# Nanobody variants against a bacterial ryanodine receptor

Our target is the bacterial ryanodine receptor Ryr, or possibly one domain of it: MGATTRDRPPEPGSGGAAAYIPRPIDTAGVEVPPGVSELTELLARNTHENWAAGRLADGWRWGPVRDDERREHPCLVPYDELPEEEREYDRRTALETVRTLLALGYRIVKP

Our starting nanobody is: QVQLVESGGGLVQAGGSLRLSCAASGFMGSITHLAWFRRAPGKEREFVAAINKNRGSTFYTDSVKGRFTISRDHAKNTVSLQMNSLRPEDTAVYYCAAIEVPVKREPTTVYWGQGTRVTVSA

The two are predicted to dock like this:
């Protein structure tokens, strides 16, 4: 086999975790409008609230240690009581979703 | 590495009181809660009480509410469990625990002490 096929990712299911190479959409050049960026904290809070609501609907409750068999989770608290690292994760997730939409050519406007 | 040493266990009559103490040492920067768990004979370890290390908010399992009080001493990095109105079903080995800051997507890391035995006689 003489053909060189560089940079091709492994086939799914062929090599396990070590073969997986993530390829997120490139958002490096995206500028987020000031009106949208000011909503980052609100969006992060809402992301957490949706996660928590889903967990509670599935019979989960607060517990000091995550326990999947008992359906207990220590993050089932108000957003403001989350560790800063978890709030930062929600902020980055929300912002990156917005940046991805803009990178794909959509516009975000408030009527 | 967090190290935890419990003390204060013993034998007490029903209706009596005990105060457990736990000295925590080592790096505590990633610890969000100090807690007490217990294991009764033949049972799984269960949550008893926790206190948020920084904010001081407290949490109790239903069966001990109103009888047990968790508290901490900031200066000595110790946590205590005041146990009042003790019942035979409170008989267990009590473990001090240091609980790492939670991450939604990961199991919670807990550091355990060796335990102190509490026996409540009828």
């Amino acid at each position: 086999m003489g053909a060189t096929t560089r940079d091709r990712p492994p086939e799914p299911g062929s090599g396990g975790a070590a073969a997986y190479i993530p390829r997120p959409i490139d958002t490096a050049g995206v500028e987020v409008p000031p009106g949208v960026s000011e909503l980052t904290e609100l969006l992060a809070r809402n992301t957490h609230e949706n996660w928590a609501a889903g967990r509670l609907a599935d019979g989960w409750r607060w517990g000091p240690v995550r326990d999947d068999e008992r359906r207990e989770h220590p993050c089932l608290v108000p957003y403001d009581e989350l560790p800063e690292e978890e709030r930062e994760y929600d902020r980055r997730t929300a912002l990156e979703t917005v940046r991805t939409l803009l990178a794909l050519g959509y516009r975000i406007v408030k009527p | 590495q967090v190290q935890l040493v419990e003390s204060g266990g013993g034998l007490v009559q029903a209706g009596g009181s005990l105060r457990l103490s736990c000295a925590a040492s080592g790096f505590m920067g990633s610890i969000t809660h100090l807690a007490w768990f217990r294991r009764a004979p033949g049972k799984e370890r269960e949550f008893v009480a926790a206190i948020n290390k920084n904010r001081g908010s407290t949490f109790y399992t239903d069966s001990v509410k109103g009888r047990f009080t968790i508290s901490r001493d900031h200066a000595k990095n110790t946590v205590s469990l005041q146990m009042n109105s003790l019942r035979p079903e409170d008989t267990a080995v009590y473990y001090c625990a240091a609980i790492e800051v939670p991450v939604k997507r990961e199991p919670t890391t807990v550091y355990w002490g060796q335990g102190t035995r509490v026996t409540v006689s009828a």

Numbering is sequential along each chain, with no antibody scheme. All structures and outcomes here come from computation, not measurement.

Let's look at the site. Target loops offer W62, P64, V65, P74, C75 and P83 for packing, beside acidic helical residues from D80 to D90. The binder's K104, in CDR3, reaches target H48, W51 and D90. Each design is compared with the parent sequence, the best so far.

## N54R

We begin in CDR2, where N54 has no steady contact with the target. The predicted effect is positive, and the swap enters the parent sequence. In a shifted pose, arginine hydrogen-bonds to the backbone of target D80 and lies against D80 and R87. Its reach may outweigh the repulsion from R87, though contacts change elsewhere too.

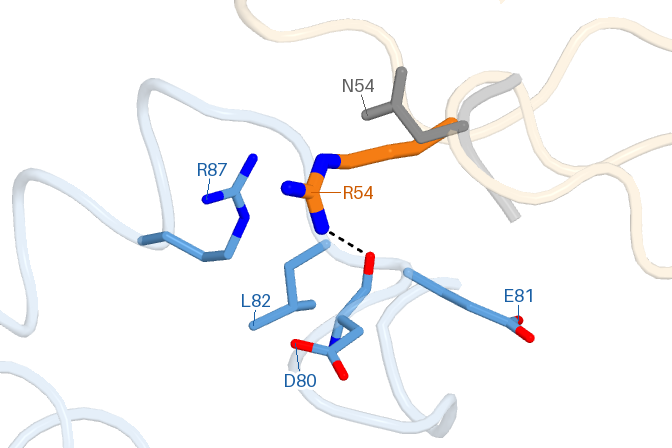
N54R, with the old binder laid onto the new pose, shows the old side chain in gray, the new in orange, and target D80, E81, L82 and R87 in blue. The close-ups each come from a single predicted structure, whose polar contacts are dashed; the description keeps to bonds found in a majority of the models.

## G29T and K104Y

G29, in CDR1, grazes target P83, E84 and E85, while K104 forms salt bridges with target E86 and D90. This design ranks far worse. It has no reliable pose, so we cannot tell whether the lost charge or the lost glycine flexibility matters.

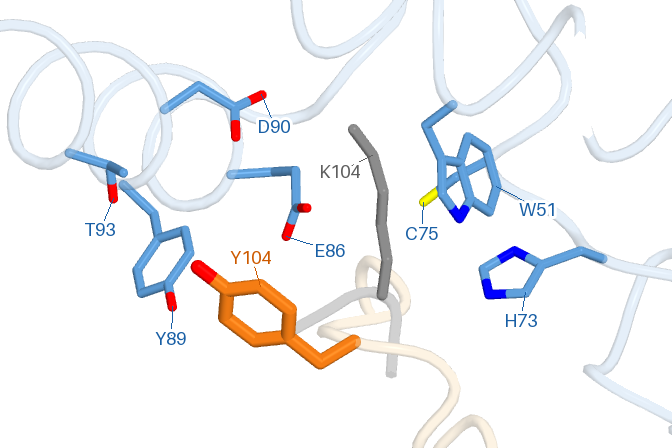
K104Y is laid onto the parent's pose near target W51, E86 and D90.

## G29K, N52D and T108N

G29 again sits by target E84 and E85. N52 in CDR2 hydrogen-bonds to the target backbone at E81, and T108 in CDR3 does so at R66. Predicted binding is much weaker, with no dependable pose. Aspartate beside target E81 could be repelled, but any of the swaps may contribute.

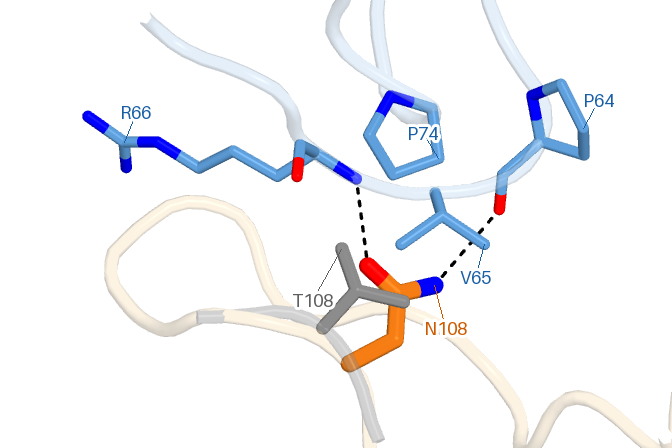
T108N appears with target P64, V65, R66 and P74.

## R54L and F59S

In CDR2, R54 bonds to the backbone of target D80, and F59 rests on target W62. The pair comes out far behind in the prediction, and its placement is uncertain. Plausibly, leucine forfeits the hydrogen bond while serine is too small to cover the tryptophan.

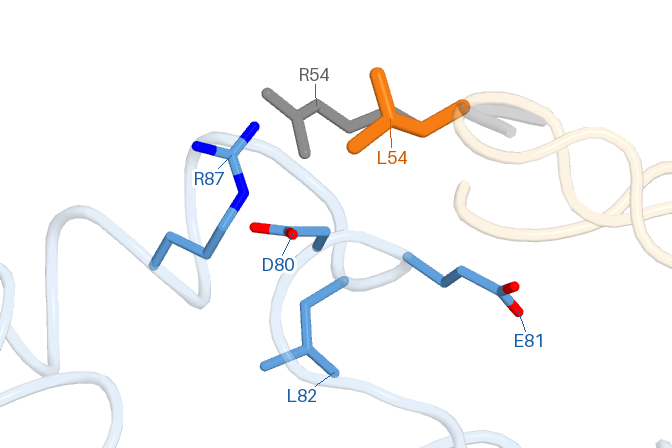
R54L is laid onto the parent's pose near target D80 and R87.

## F59Q, I99W and V101L

F59 meets target W62; in CDR3, I99 touches target P74, and V101 target P74 and C75. We get a strongly negative predicted effect and no trustworthy pose. Crowding in CDR3 or polarity at position 59 might be responsible.

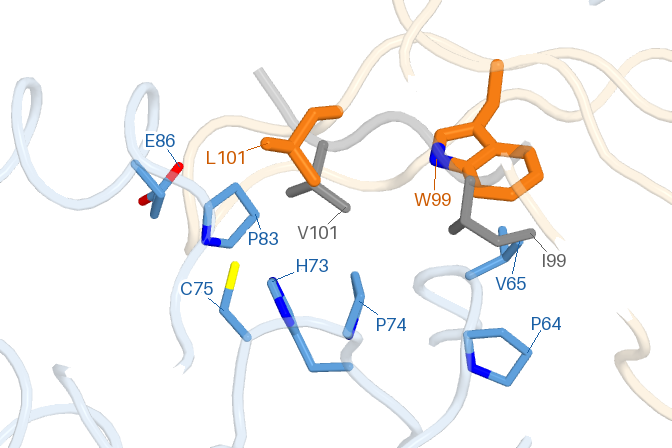
V101L and I99W appear with target V65, P74 and C75.

## R55N

R55, in CDR2, lies along target D80 and E81 and bonds to the D80 backbone. This design is expected to be a weaker binder. Asparagine makes no steady contact, and packing rearranges elsewhere. Losing a long, positive side chain beside these acids may be costly in this parent sequence.

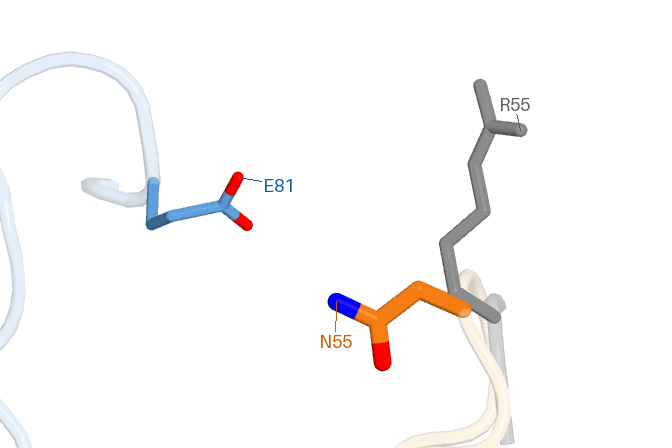
R55N appears near target E81, with the old binder laid onto the new pose.

## R105N

R105, in CDR3, hydrogen-bonds through its backbone to target R66. The design ranks far worse and cannot be placed reliably. Asparagine could make the same backbone bond, so the contacts don't explain this.

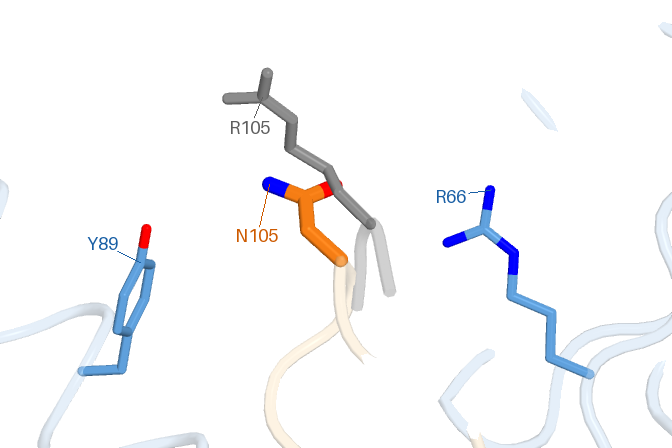
R105N is shown with target R66 and Y89.

## V110P

Late in CDR3, V110 only brushes target V65. Predicted binding is far weaker, and the pose is unresolved. With so little contact to lose, we might suspect that proline distorts the loop's backbone.

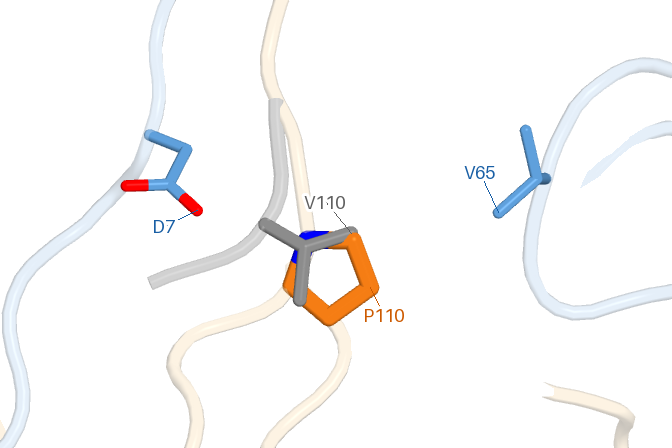
V110P is shown with target D7 and V65.

## T32L and V103N

T32 in CDR1 rests on target P83, and V103 in CDR3 skims target E86. This design comes out far ahead in the prediction and becomes the parent sequence. L32 spreads across target P74, C75, L82 and P83, and binder H33 gains a bond to the backbone of target P74. N103 only grazes target E86 and Y89. Better filling of a hydrophobic patch seems likely, although neither swap is tested alone.

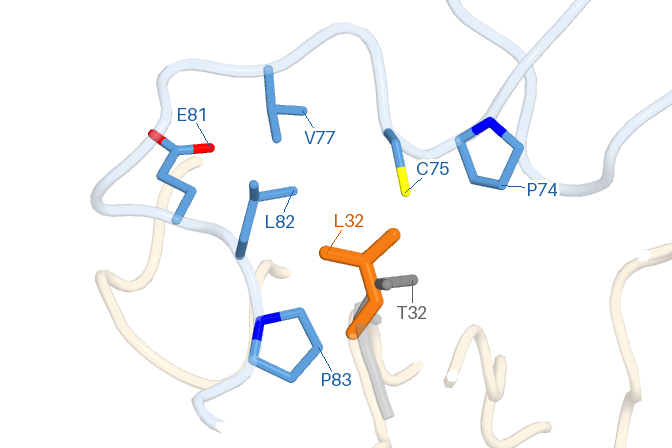
T32L appears with target P74, C75, L82 and P83.

## S30Y and V101I

S30 in CDR1 touches target E85, and V101 now sits on target C75. Predicted binding is essentially unchanged, so the parent sequence stays. The pose shifts: Y30 finds no steady partner, I101 moves to target P83, and L32 loses target P74, C75 and L82. New CDR3 packing may offset those losses.

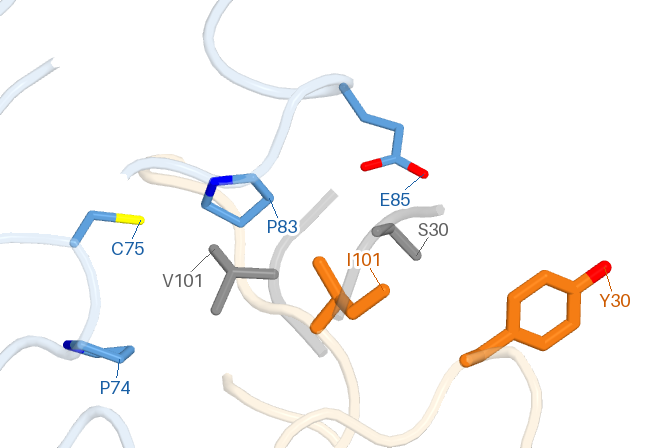
V101I and S30Y appear with target P74, C75, P83 and E85.

## F59L, P102L and R105N

F59 lies on target W62, P102 in CDR3 lightly touches target E85 and E86, and the R105 backbone bonds to target R66. Predicted binding is stronger, and we carry all three swaps forward. L59 keeps target W62, L102 leans on target E85, and N105 retains the backbone bond while adding a hydrogen bond to target Y89.

Notice that R105N alone ranks far worse in an earlier parent sequence. Perhaps replacing the proline lets the loop accommodate asparagine, but the other differences could matter too.

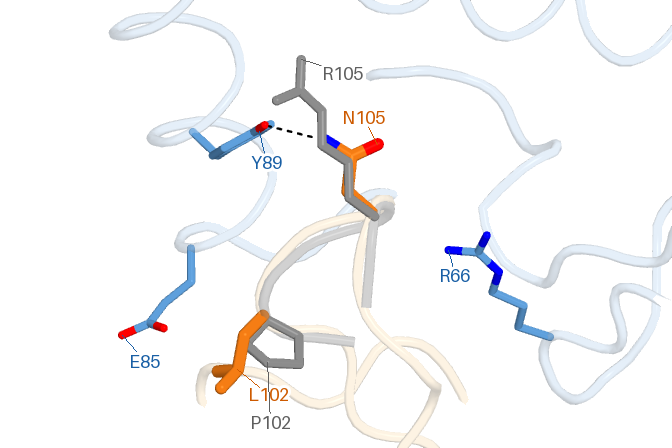
R105N and P102L appear with target R66, E85 and Y89.

## V101I and K104Y

V101 contacts target C75, while K104 hydrogen-bonds to target H48 and pairs with target E86 and D90. The design ranks about level, and we keep the parent sequence. I101 adds target P74. Y104 loses the salt bridges but still bonds to target H48, R66 and H73 and lies against W51, which may be enough. This casts suspicion on G29T in the earlier pairing, though the parent sequence differs.

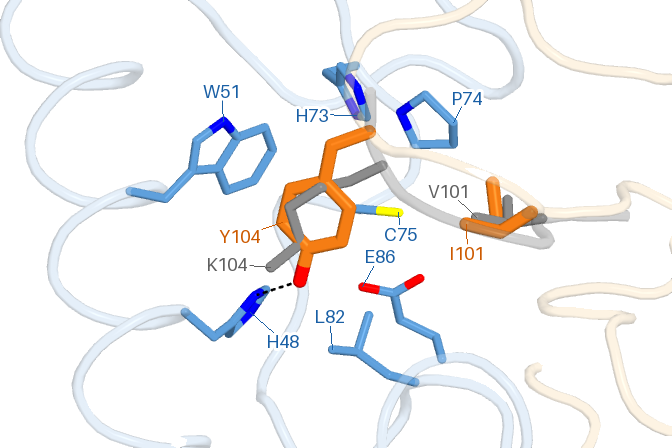
K104Y and V101I appear with target H48, W51, P74 and C75.

## R55G, L59F and E106L

R55 engages target D80 and E81, L59 covers target W62, and E106 in CDR3 grazes target R66. The predicted effect is neutral, and nothing is carried forward. G55 and L106 make only glancing contacts, while F59 stays on target W62. Binder H33 regains hydrogen bonds to target W62 and P74, possibly compensating for the missing arginine.

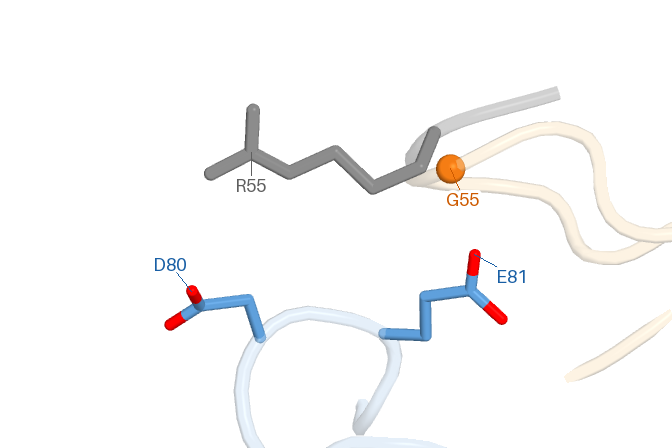
R55G is shown with target D80 and E81.

## S30Y, L32W and V110Y

S30 skims target P83 and E85, L32 sits against target P74, C75 and P83, and V110 brushes target V65. This is expected to be a much weaker binder, with no credible pose. Tryptophan may overfill the space leucine occupies, though either tyrosine could also interfere.

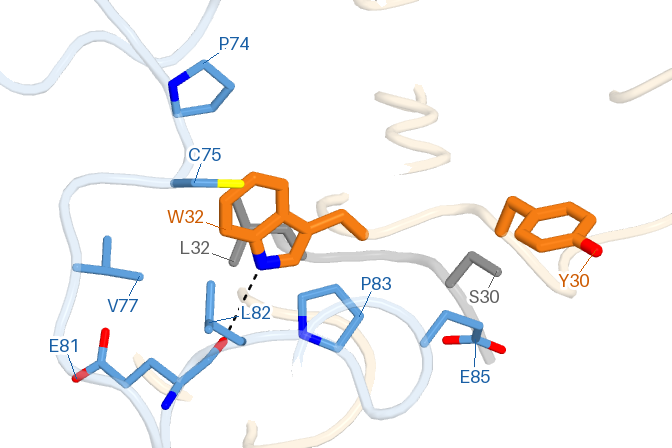
L32W and S30Y appear with target P74, C75, P83 and E85.

## S57D and K104S

S57 in CDR2 hydrogen-bonds to target E81, and K104 spans target H48, W51, E86 and D90. The design ranks far worse. D57 puts a negative charge beside target E81. S104 keeps its backbone bonds and touches target G2 and W51, but loses the salt bridges and the bond to target H48. Repulsion and an underfilled site probably both contribute.

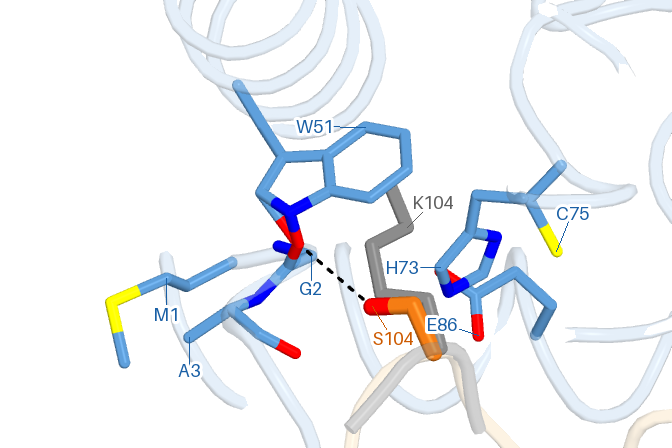
K104S appears with target G2, W51, H73 and E86.

## R54S and V110L

R54 reaches target D80 and R87, while V110 makes slight contact with target V65. The pair comes out behind in the prediction. S54 touches target E81 and bonds to the backbone of target L82, and L110 settles onto target V65. These contacts may not replace arginine's hold on D80, but we cannot separate the swaps.

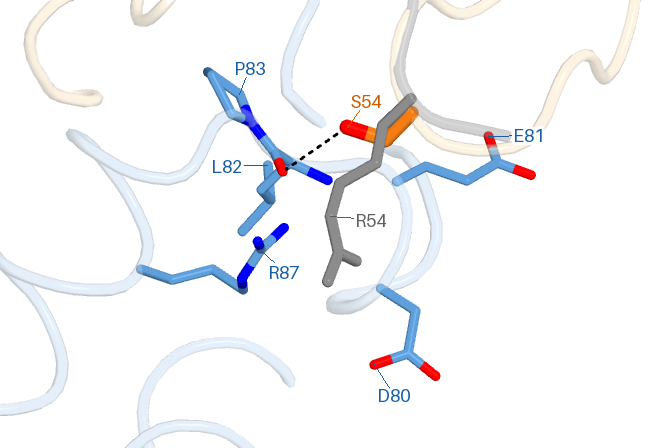
R54S appears with target D80, E81, L82 and R87.

## N54R, T32L, V103N, F59L, P102L and R105N together

Our best design carries these swaps, ranks far better than the start, and has a confidently predicted interface: QVQLVESGGGLVQAGGSLRLSCAASGFMGSILHLAWFRRAPGKEREFVAAINKRRGSTLYTDSVKGRFTISRDHAKNTVSLQMNSLRPEDTAVYYCAAIEVLNKNEPTTVYWGQGTRVTVSA

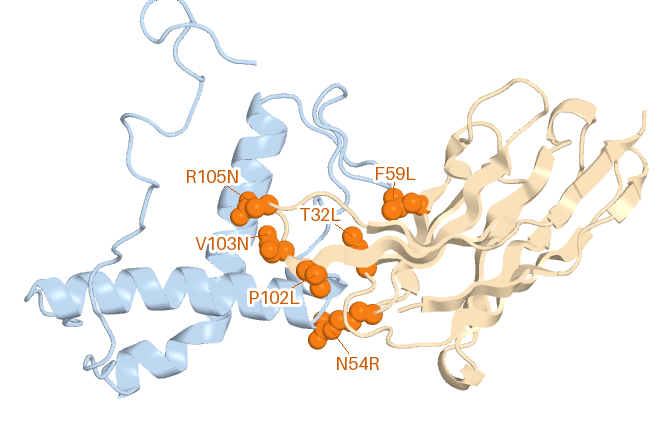
The whole complex shows the target in pale blue, the binder in pale orange, and side chains that differ from the start as orange spheres.

So what does this target want? The predictions favor a medium-sized hydrophobic residue at binder position 32, against target P74, C75 and P83, and leucine or phenylalanine at 59, against target W62. Binder H33, F37 and F47 complete the packing around target W62 and P64. Facing target D80 and E81, they favor arginine at 54, less consistently at 55, and neutral hydrogen-bonding residues at 52 and 57.

In CDR3, they favor a side chain at 104 long enough to reach target H48, whether lysine or tyrosine, with the loop held to target R66 and H73 by backbone hydrogen bonds. Asparagine suits 105 only in some contexts.

The predictions disfavor proline at 110. With less certainty, because the swaps come in groups, they also argue against acids at 52 or 57, polar residues at 59, serine at 104, tryptophan at 32 or 99, and replacing binder G29.